Researcher: The target is a bacterial UDP-glucose 6-dehydrogenase, with this sequence: MGKNLKGKTLGVLGLSFKPNTDDLRDAPSIKIINMLGEKGAKIRAFDPVAMPRASKLLKNVVYCKNSEETAKDADALLIVTEWNEFGQLNLGRIKKLMKRPIIFDGRNIYNPQEVRKLGFIYKGIGR

The starting nanobody, numbered sequentially along its chain, is: DVQLQASGGGSVQAGGSLRLSCVASQNLAGALLVGWYRQVPGSQRERVALIVFFLTSYAGSVEGRFTISRDNAKNSIYLQMNNLKPEDSAVYYCRALSDGDYWGQGTQVTVSS

Structure prediction before any mutation:
């Protein structure tokens, strides 16, 4: 990911601090989205629960109805919360929807070797 | 539960350097946010340096002088502090945000003029 993200669309999966809550107190998603937006990125986001609260805190985010809509035409997909449904995505289908098959996995929910075998560029936290 | 143990504080003359270390009791592979905060008595704890995802963020007062790093193989977070000033004197706390929000117990940094 370059220093300037102008013209890039990033899909963010997960907004809450942890699964099964809409808690946004000190949530990394808020900092991540703000920092990416400062670099010029367009942000599309999906969280099963926290989007109503997040929309009150974040500007200039397109909220999507599901993971596939979030991935459509995205230059990268960023996993921020380890919701169980994100681990169960059909990554082959996700790859076909994306502009570039890049996953940044902030919660290490995927096996790197399996994701790379599907043709993704994959980066986890510390792996 | 993750235990964070901060160390490396001490007394140093203005212009000097210190390196803070924070060692976690368990693997921090899922920690999306790690960082350092500091607190002077009577004030709120303030952000010093964070690694959030693949991004770093520094307080303006320390940018160019402090460098945060993380070594996941050693379950450690570091803060290299150069060109220290008396106003950097504080208790420094490490933080890791993973399956929970974990804080170290703090390490005192004292910078003499």
């Amino acid at each position: 990911m370059g220093k300037n993200l102008k013209g890039k669309t990033l899909g963010v999966l997960g907004l809450s601090f942890k699964p099964n809550t809409d808690d946004l107190r000190d949530a990394p998603s808020i900092k991540i989205i703000n920092m990416l937006g400062e670099k010029g990125a367009k942000i599309r986001a999906f969280d099963p629960v926290a989007m109503p609260r997040a929309s009150k805190l974040l500007k200039n985010v397109v909220y999507c109805k599901n993971s596939e809509e979030t991935a459509k035409d995205a230059d990268a997909l960023l996993i921020v919360t380890e919701w169980n449904e994100f681990g169960q995505l059909n990554l082959g289908r996700i790859k076909k929807l994306m502009k570039r098959p890049i996953i940044f996995d902030g919660r290490n929910i995927y096996n790197p070797q399996e994701v790379r075998k599907l043709g993704f560029i994959y980066k986890g936290i510390g792996r | 539960d993750v235990q964070l143990q901060a160390s490396g504080g001490g007394s140093v003359q203005a212009g000097g350097s210190l390196r803070l270390s924070c060692v976690a009791s368990q693997n921090l592979a899922g920690a999306l946010l790690v960082g350092w905060y500091r607190q002077v008595p009577g004030s709120q704890r303030e952000r010093v340096a964070l690694i959030v995802f693949f991004l770093t963020s520094y307080a303006g007062s320390v940018e160019g002088r402090f460098t945060i790093s993380r070594d996941n193989a050693k379950n450690s977070i570091y803060l290299q502090m150069n060109n220290l000033k008396p106003e950097d004197s504080a208790v420094y706390y490490c933080r890791a945000l993973s399956d929970g929000d974990y804080w170290g117990q703090g390490t005192q940094v004292t910078v003499s003029s």

Modeller: Every structure and outcome here is a computed prediction, with no binding measured.

Researcher: Binder Gly30 in CDR1 grazes target Gly106 and Asn108, while Phe53 in CDR2 rests against target Ile32, Leu78, Phe104, Gly106 and Ile125. Should we expect G30P with F53H to improve the binder?

Modeller: No, expect a large decline, with no reliable pose. Histidine may be too polar for that hydrophobic patch, or proline may constrain CDR1; the pair leaves this unresolved.

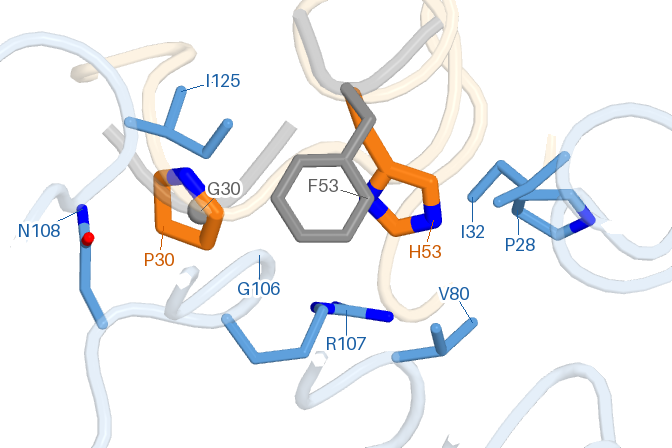
G30P and F53H on the earlier pose near target Ile32, Gly106 and Ile125, with old side chains gray, new ones orange and target residues blue. In every panel, a dashed line is a polar contact in that particular model; the discussion ignores those that don't recur across predictions.

Researcher: Leu97 in CDR3 lies against target Phe17 and Pro28. How would L97Q change engagement?

Modeller: It is predicted to strengthen it, so this becomes the working design. Gln97 still meets Phe17 and hydrogen-bonds to the target's Asp26 backbone, suggesting that a polar tip suits this spot. Binder Phe54 also gains contact with target Lys123 through Ile125.

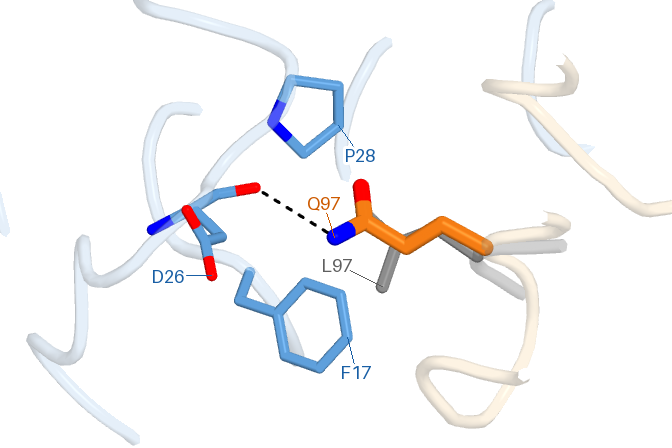
L97Q beside target Phe17, Asp26 and Pro28.

Researcher: Ala31 in CDR1 brushes target Ile125, and Gly100 in CDR3 brushes target Phe17. Would A31L with G100N hurt binding?

Modeller: No, they should help, and both join the working design. Leu31 remains peripheral, while Asn100 hydrogen-bonds to target Lys18. The binder's Gly30 backbone also bonds to target Arg107, and Gln97 settles against target Pro28. These contacts may explain the gain, but neither replacement can be credited alone.

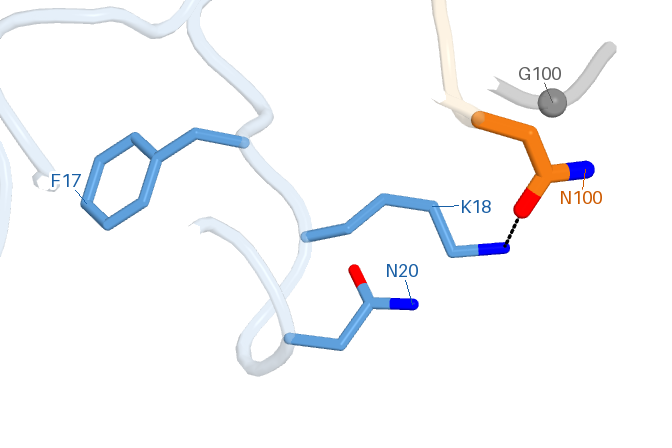
G100N beside target Phe17, Lys18 and Asn20.

Researcher: Val52 in CDR2 touches target Ile32 and Met35, and Gln97 touches Pro28. Summarise the consequence of V52W with Q97R.

Modeller: Greatly reduced predicted binding, with no dependable pose. Tryptophan could crowd the target helix, or arginine could be repelled by target Lys31.

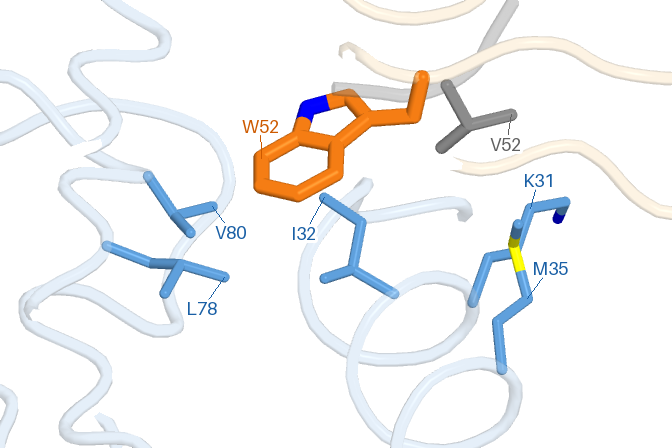
V52W near target Lys31, Ile32 and Met35.

Researcher: Ser98 in CDR3 only skims target Pro28 and Arg107. How does S98F affect the favourability of binding?

Modeller: It goes down in the prediction. The ring hardly reaches target Phe17, and binder Gln97 leaves Pro28. The added bulk seems to disturb its neighbour for little return.

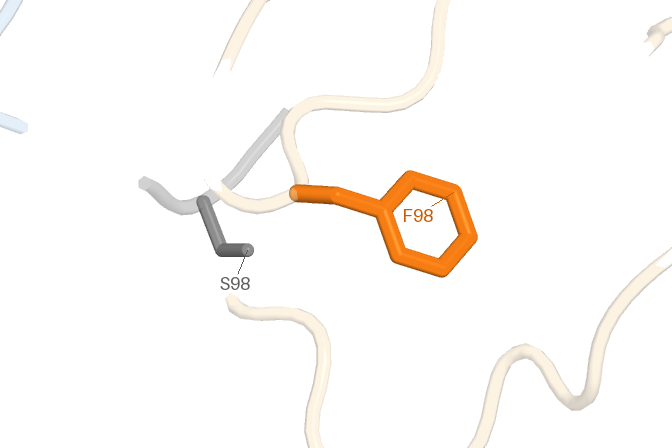
S98F, with the old binder laid onto the new pose.

Researcher: Thr56 in CDR2 has marginal contact with target Met35. Should we expect an improvement from T56S?

Modeller: No, expect a decline. Serine makes the same faint contact; binder Asn72 gains target Gly126, while Gln97 loses Pro28. Threonine's branch might steady the loop, but the local contacts offer no explanation.

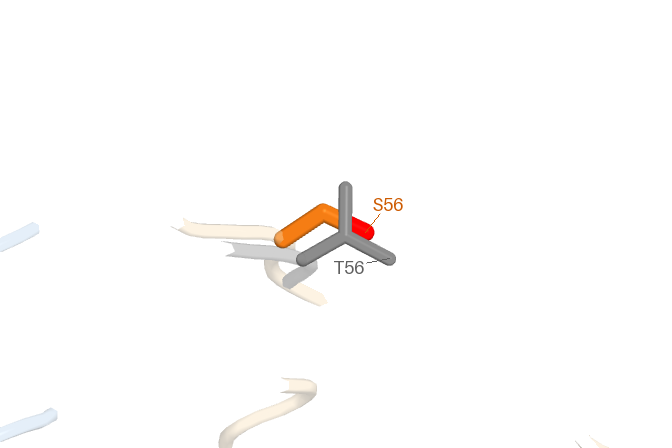
T56S in close-up, with no target residue near enough to draw.

Researcher: Phe54 in CDR2 sits against target Phe104, Asp105, Lys123, Gly124 and Ile125. How would F54Y change engagement?

Modeller: It is predicted to weaken it. Tyrosine keeps most of that packing and adds hydrogen bonds to the Lys123 and Gly124 backbone. Perhaps those bonds fail to repay the cost of stripping water from its hydroxyl.

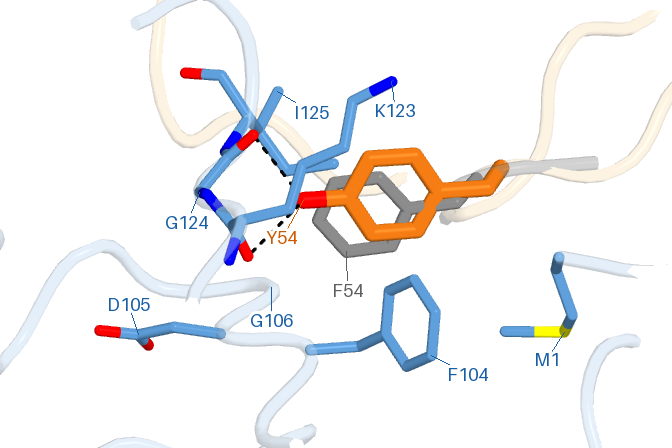
F54Y among target Phe104, Lys123, Gly124 and Ile125.

Researcher: Val52 still contacts target Ile32 and Met35. Would V52S hurt binding?

Modeller: No, it should help a great deal, and this mutant becomes the working design. Ser52 keeps only Ile32, but binder Leu33 now packs against target Pro28, and framework Tyr37 hydrogen-bonds to target Lys31. Binder Phe54 trades Asp105 and Lys123 for Met1, and the Gly30 bond disappears. A smaller side chain probably lets the surrounding surfaces seat better.

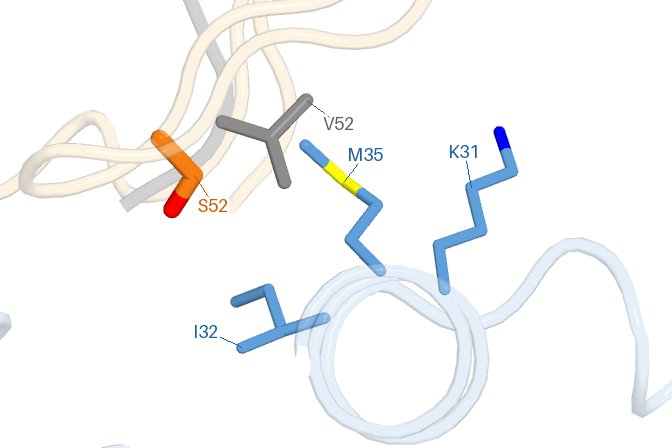
V52S beside target Lys31, Ile32 and Met35.

Researcher: Phe53 now nestles among target Ile32, Leu78, Val80, Phe104 and Gly106. What is the binding consequence of F53E?

Modeller: Sharply reduced predicted binding, and no trustworthy pose. Burying a negative charge among these nonpolar residues is likely costly, and the ring's packing is lost too.

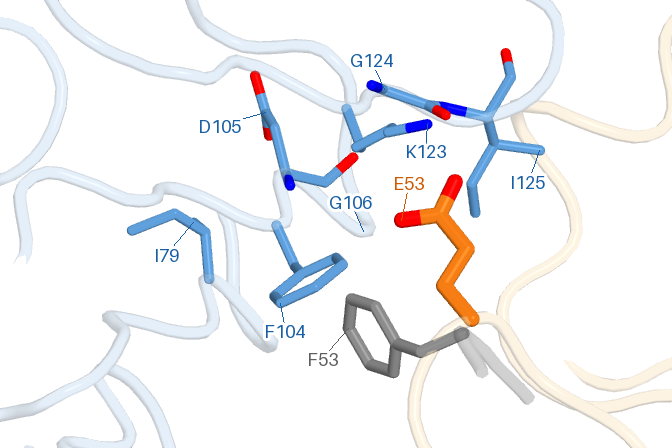
F53E laid onto the earlier pose, near target Phe104, Asp105 and Gly106.

Researcher: Leu32 in CDR1 fits against target Ile32, Val80 and Gly106. How is binding favourability affected by L32F?

Modeller: It drops steeply in the prediction. The ring reaches further, to target Pro28, Arg107 and Ile125, but binder Phe53 loses Ile32 and Val80, and Ser52 loses Ile32. It appears to push its neighbours out of a shared space.

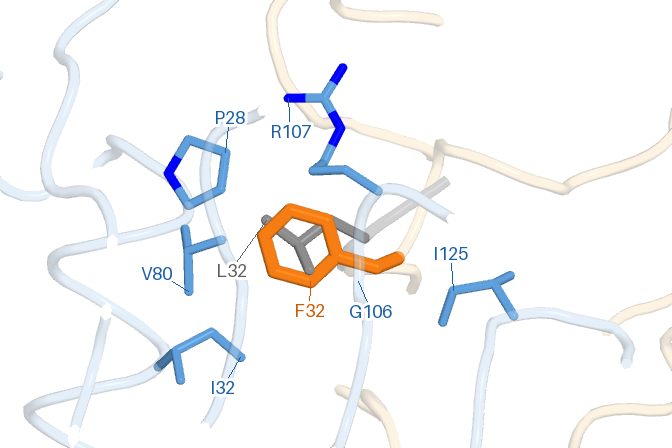
L32F among target Pro28, Ile32, Val80 and Arg107.

Researcher: Phe54 now lies on target Met1, Leu5, Leu36 and Phe104. Should we expect F54M to improve things?

Modeller: No, expect a decline. Methionine holds no consistent contact with the target. Together with the tyrosine result, this suggests a preference for a rigid, wholly nonpolar ring.

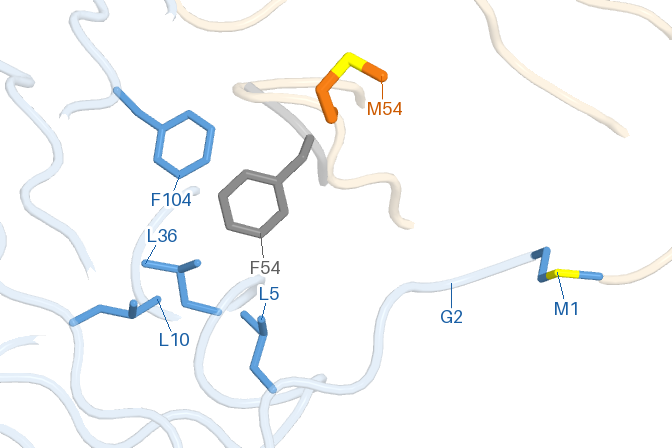
F54M near target Met1, Leu5, Leu36 and Phe104.

Researcher: Leu28 in CDR1 grazes target Ile125, and Ser57 in CDR2 rests on target Met35. How would L28Y with S57Y change engagement?

Modeller: They are predicted to weaken it greatly. Tyr28 finds no lasting partner, while Tyr57 stays on Met35. The pose moves, pulling binder Leu32 off Val80 and Gly106 and breaking the bond from Tyr37 to Lys31. Either bulky ring could be responsible.

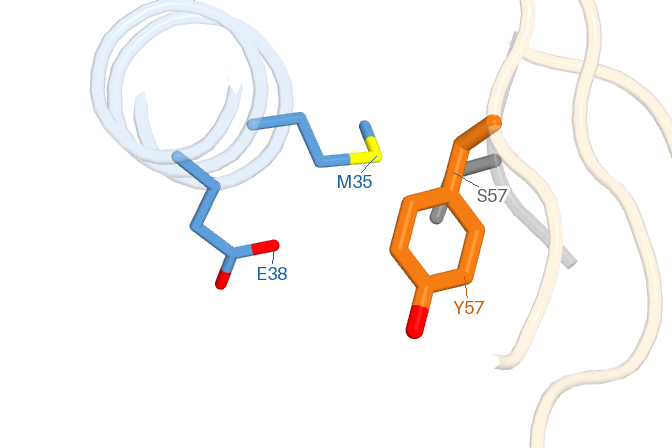
S57Y beside target Met35 and Glu38.

Researcher: Ser57 touches Met35, while Gln97 meets Pro28 and hydrogen-bonds to target Lys31 and the Asp26 backbone. Would S57D with Q97M hurt?

Modeller: Yes, they are predicted to hurt badly. Asp57 gains a salt bridge with target Lys39, but Met97 merely leans on Lys31. The binder shifts, and its Leu32 leaves Ile32 and Val80. Losing glutamine's hydrogen bonds may matter, though the aspartate could also drive the shift.

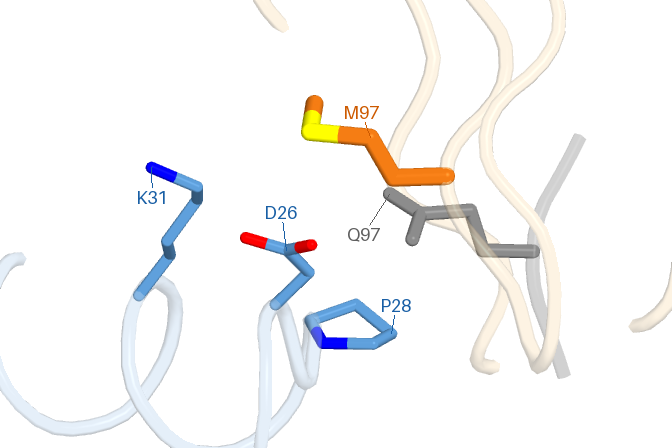
Q97M near target Asp26, Pro28 and Lys31.

Researcher: Gly30 has no stable target contact now, and Ser98 skims Pro28. Summarise the effect of G30R with S98R.

Modeller: Reduced predicted binding. Arg30 finds no steady partner. Arg98 forms a salt bridge with target Glu82 but presses against the positive target Arg107, and binder Leu32 and Phe54 each lose some packing. Repulsion may offset the bridge, or losing glycine may strain CDR1.

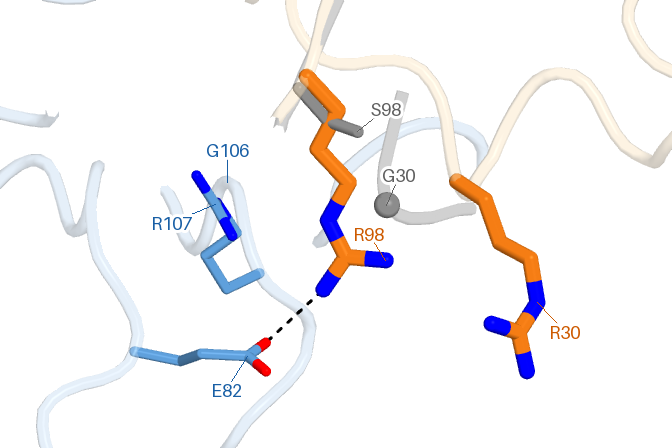
G30R and S98R with target Glu82, Gly106 and Arg107.

Researcher: Ser57 remains against target Met35. How does S57I alone affect the favourability of binding?

Modeller: It is predicted to fall sharply. Isoleucine touches the same Met35, so the contacts don't account for this. Every mutant with a larger residue here fares much worse, hinting that small size matters.

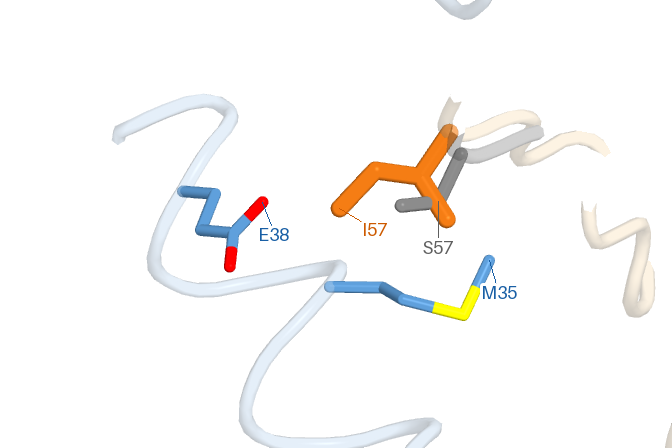
S57I beside target Met35 and Glu38.

Researcher: Leu55 in CDR2 packs against target Met35 and Leu36. Should we expect L55F to improve the binder?

Modeller: No, expect a large decline, with no credible pose. Both side chains are hydrophobic, so the ring's size or shape probably fits this helix poorly.

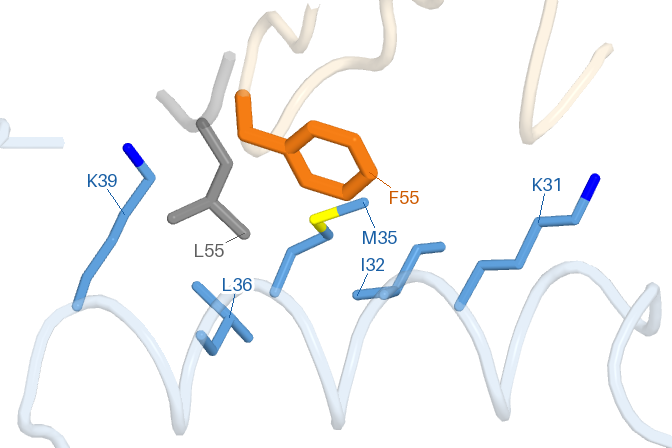
L55F near target Ile32, Met35 and Leu36.

Researcher: In CDR3, Arg95 forms a salt bridge with target Asp26 but sits near the positive target Lys31, and Asn100 now only brushes Lys18. How would R95N with N100H change engagement?

Modeller: They are predicted to weaken it markedly. Asn95 hardly touches Lys31, and His100 just grazes target Phe17. The pose slides, and binder Leu32, Leu33 and Ser52 lose contacts, although framework Arg47 gains a salt bridge with target Glu38. The lost Asp26 bridge is a plausible cause, but histidine may contribute.

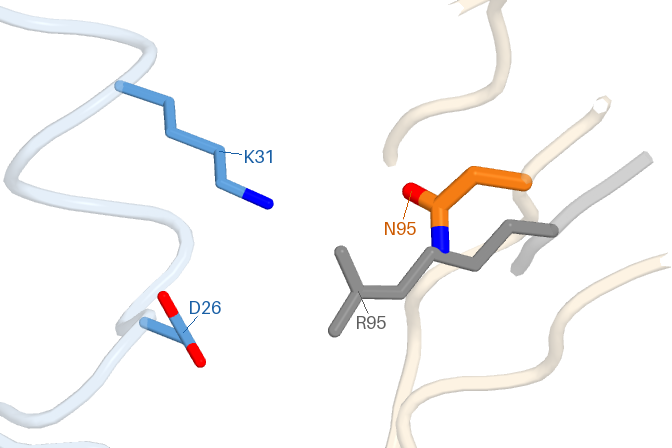
R95N beside target Asp26 and Lys31.

Researcher: Which design comes out best overall?

Modeller: The one carrying A31L, V52S, L97Q and G100N. It is predicted to be far better than the start, with a confidently modelled interface: DVQLQASGGGSVQAGGSLRLSCVASQNLAGLLLVGWYRQVPGSQRERVALISFFLTSYAGSVEGRFTISRDNAKNSIYLQMNNLKPEDSAVYYCRAQSDNDYWGQGTQVTVSS

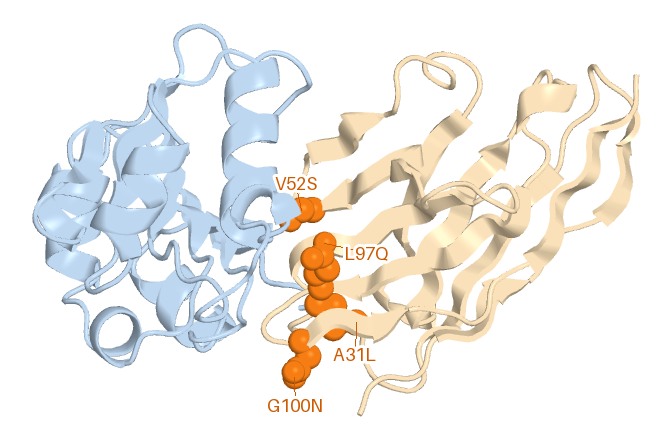
The final complex, target pale blue and binder pale orange, with changed side chains as orange spheres.

Researcher: What does this target want from a binder?

Modeller: The predictions favor a closely fitted hydrophobic core. Binder Leu32 and Phe53 share the patch around target Ile32, Val80 and Gly106. Phe54 covers target Met1, Leu5, Leu36 and Phe104, and Leu55 rests on target Met35 and Leu36. They favor leucines at 32 and 55, nonpolar rings at 53 and 54, small serines at 52 and 57, and threonine at 56.

Beside that core, they favor polar partners: binder Gln97 for the target's Asp26 backbone and Lys31, Tyr37 for Lys31, and probably Arg95 for Asp26. They disfavor charge at 53 and extra bulk at 32, 55, 57 or 98. A new hydrogen bond or salt bridge is no guarantee of a predicted gain, especially when the core loses packing.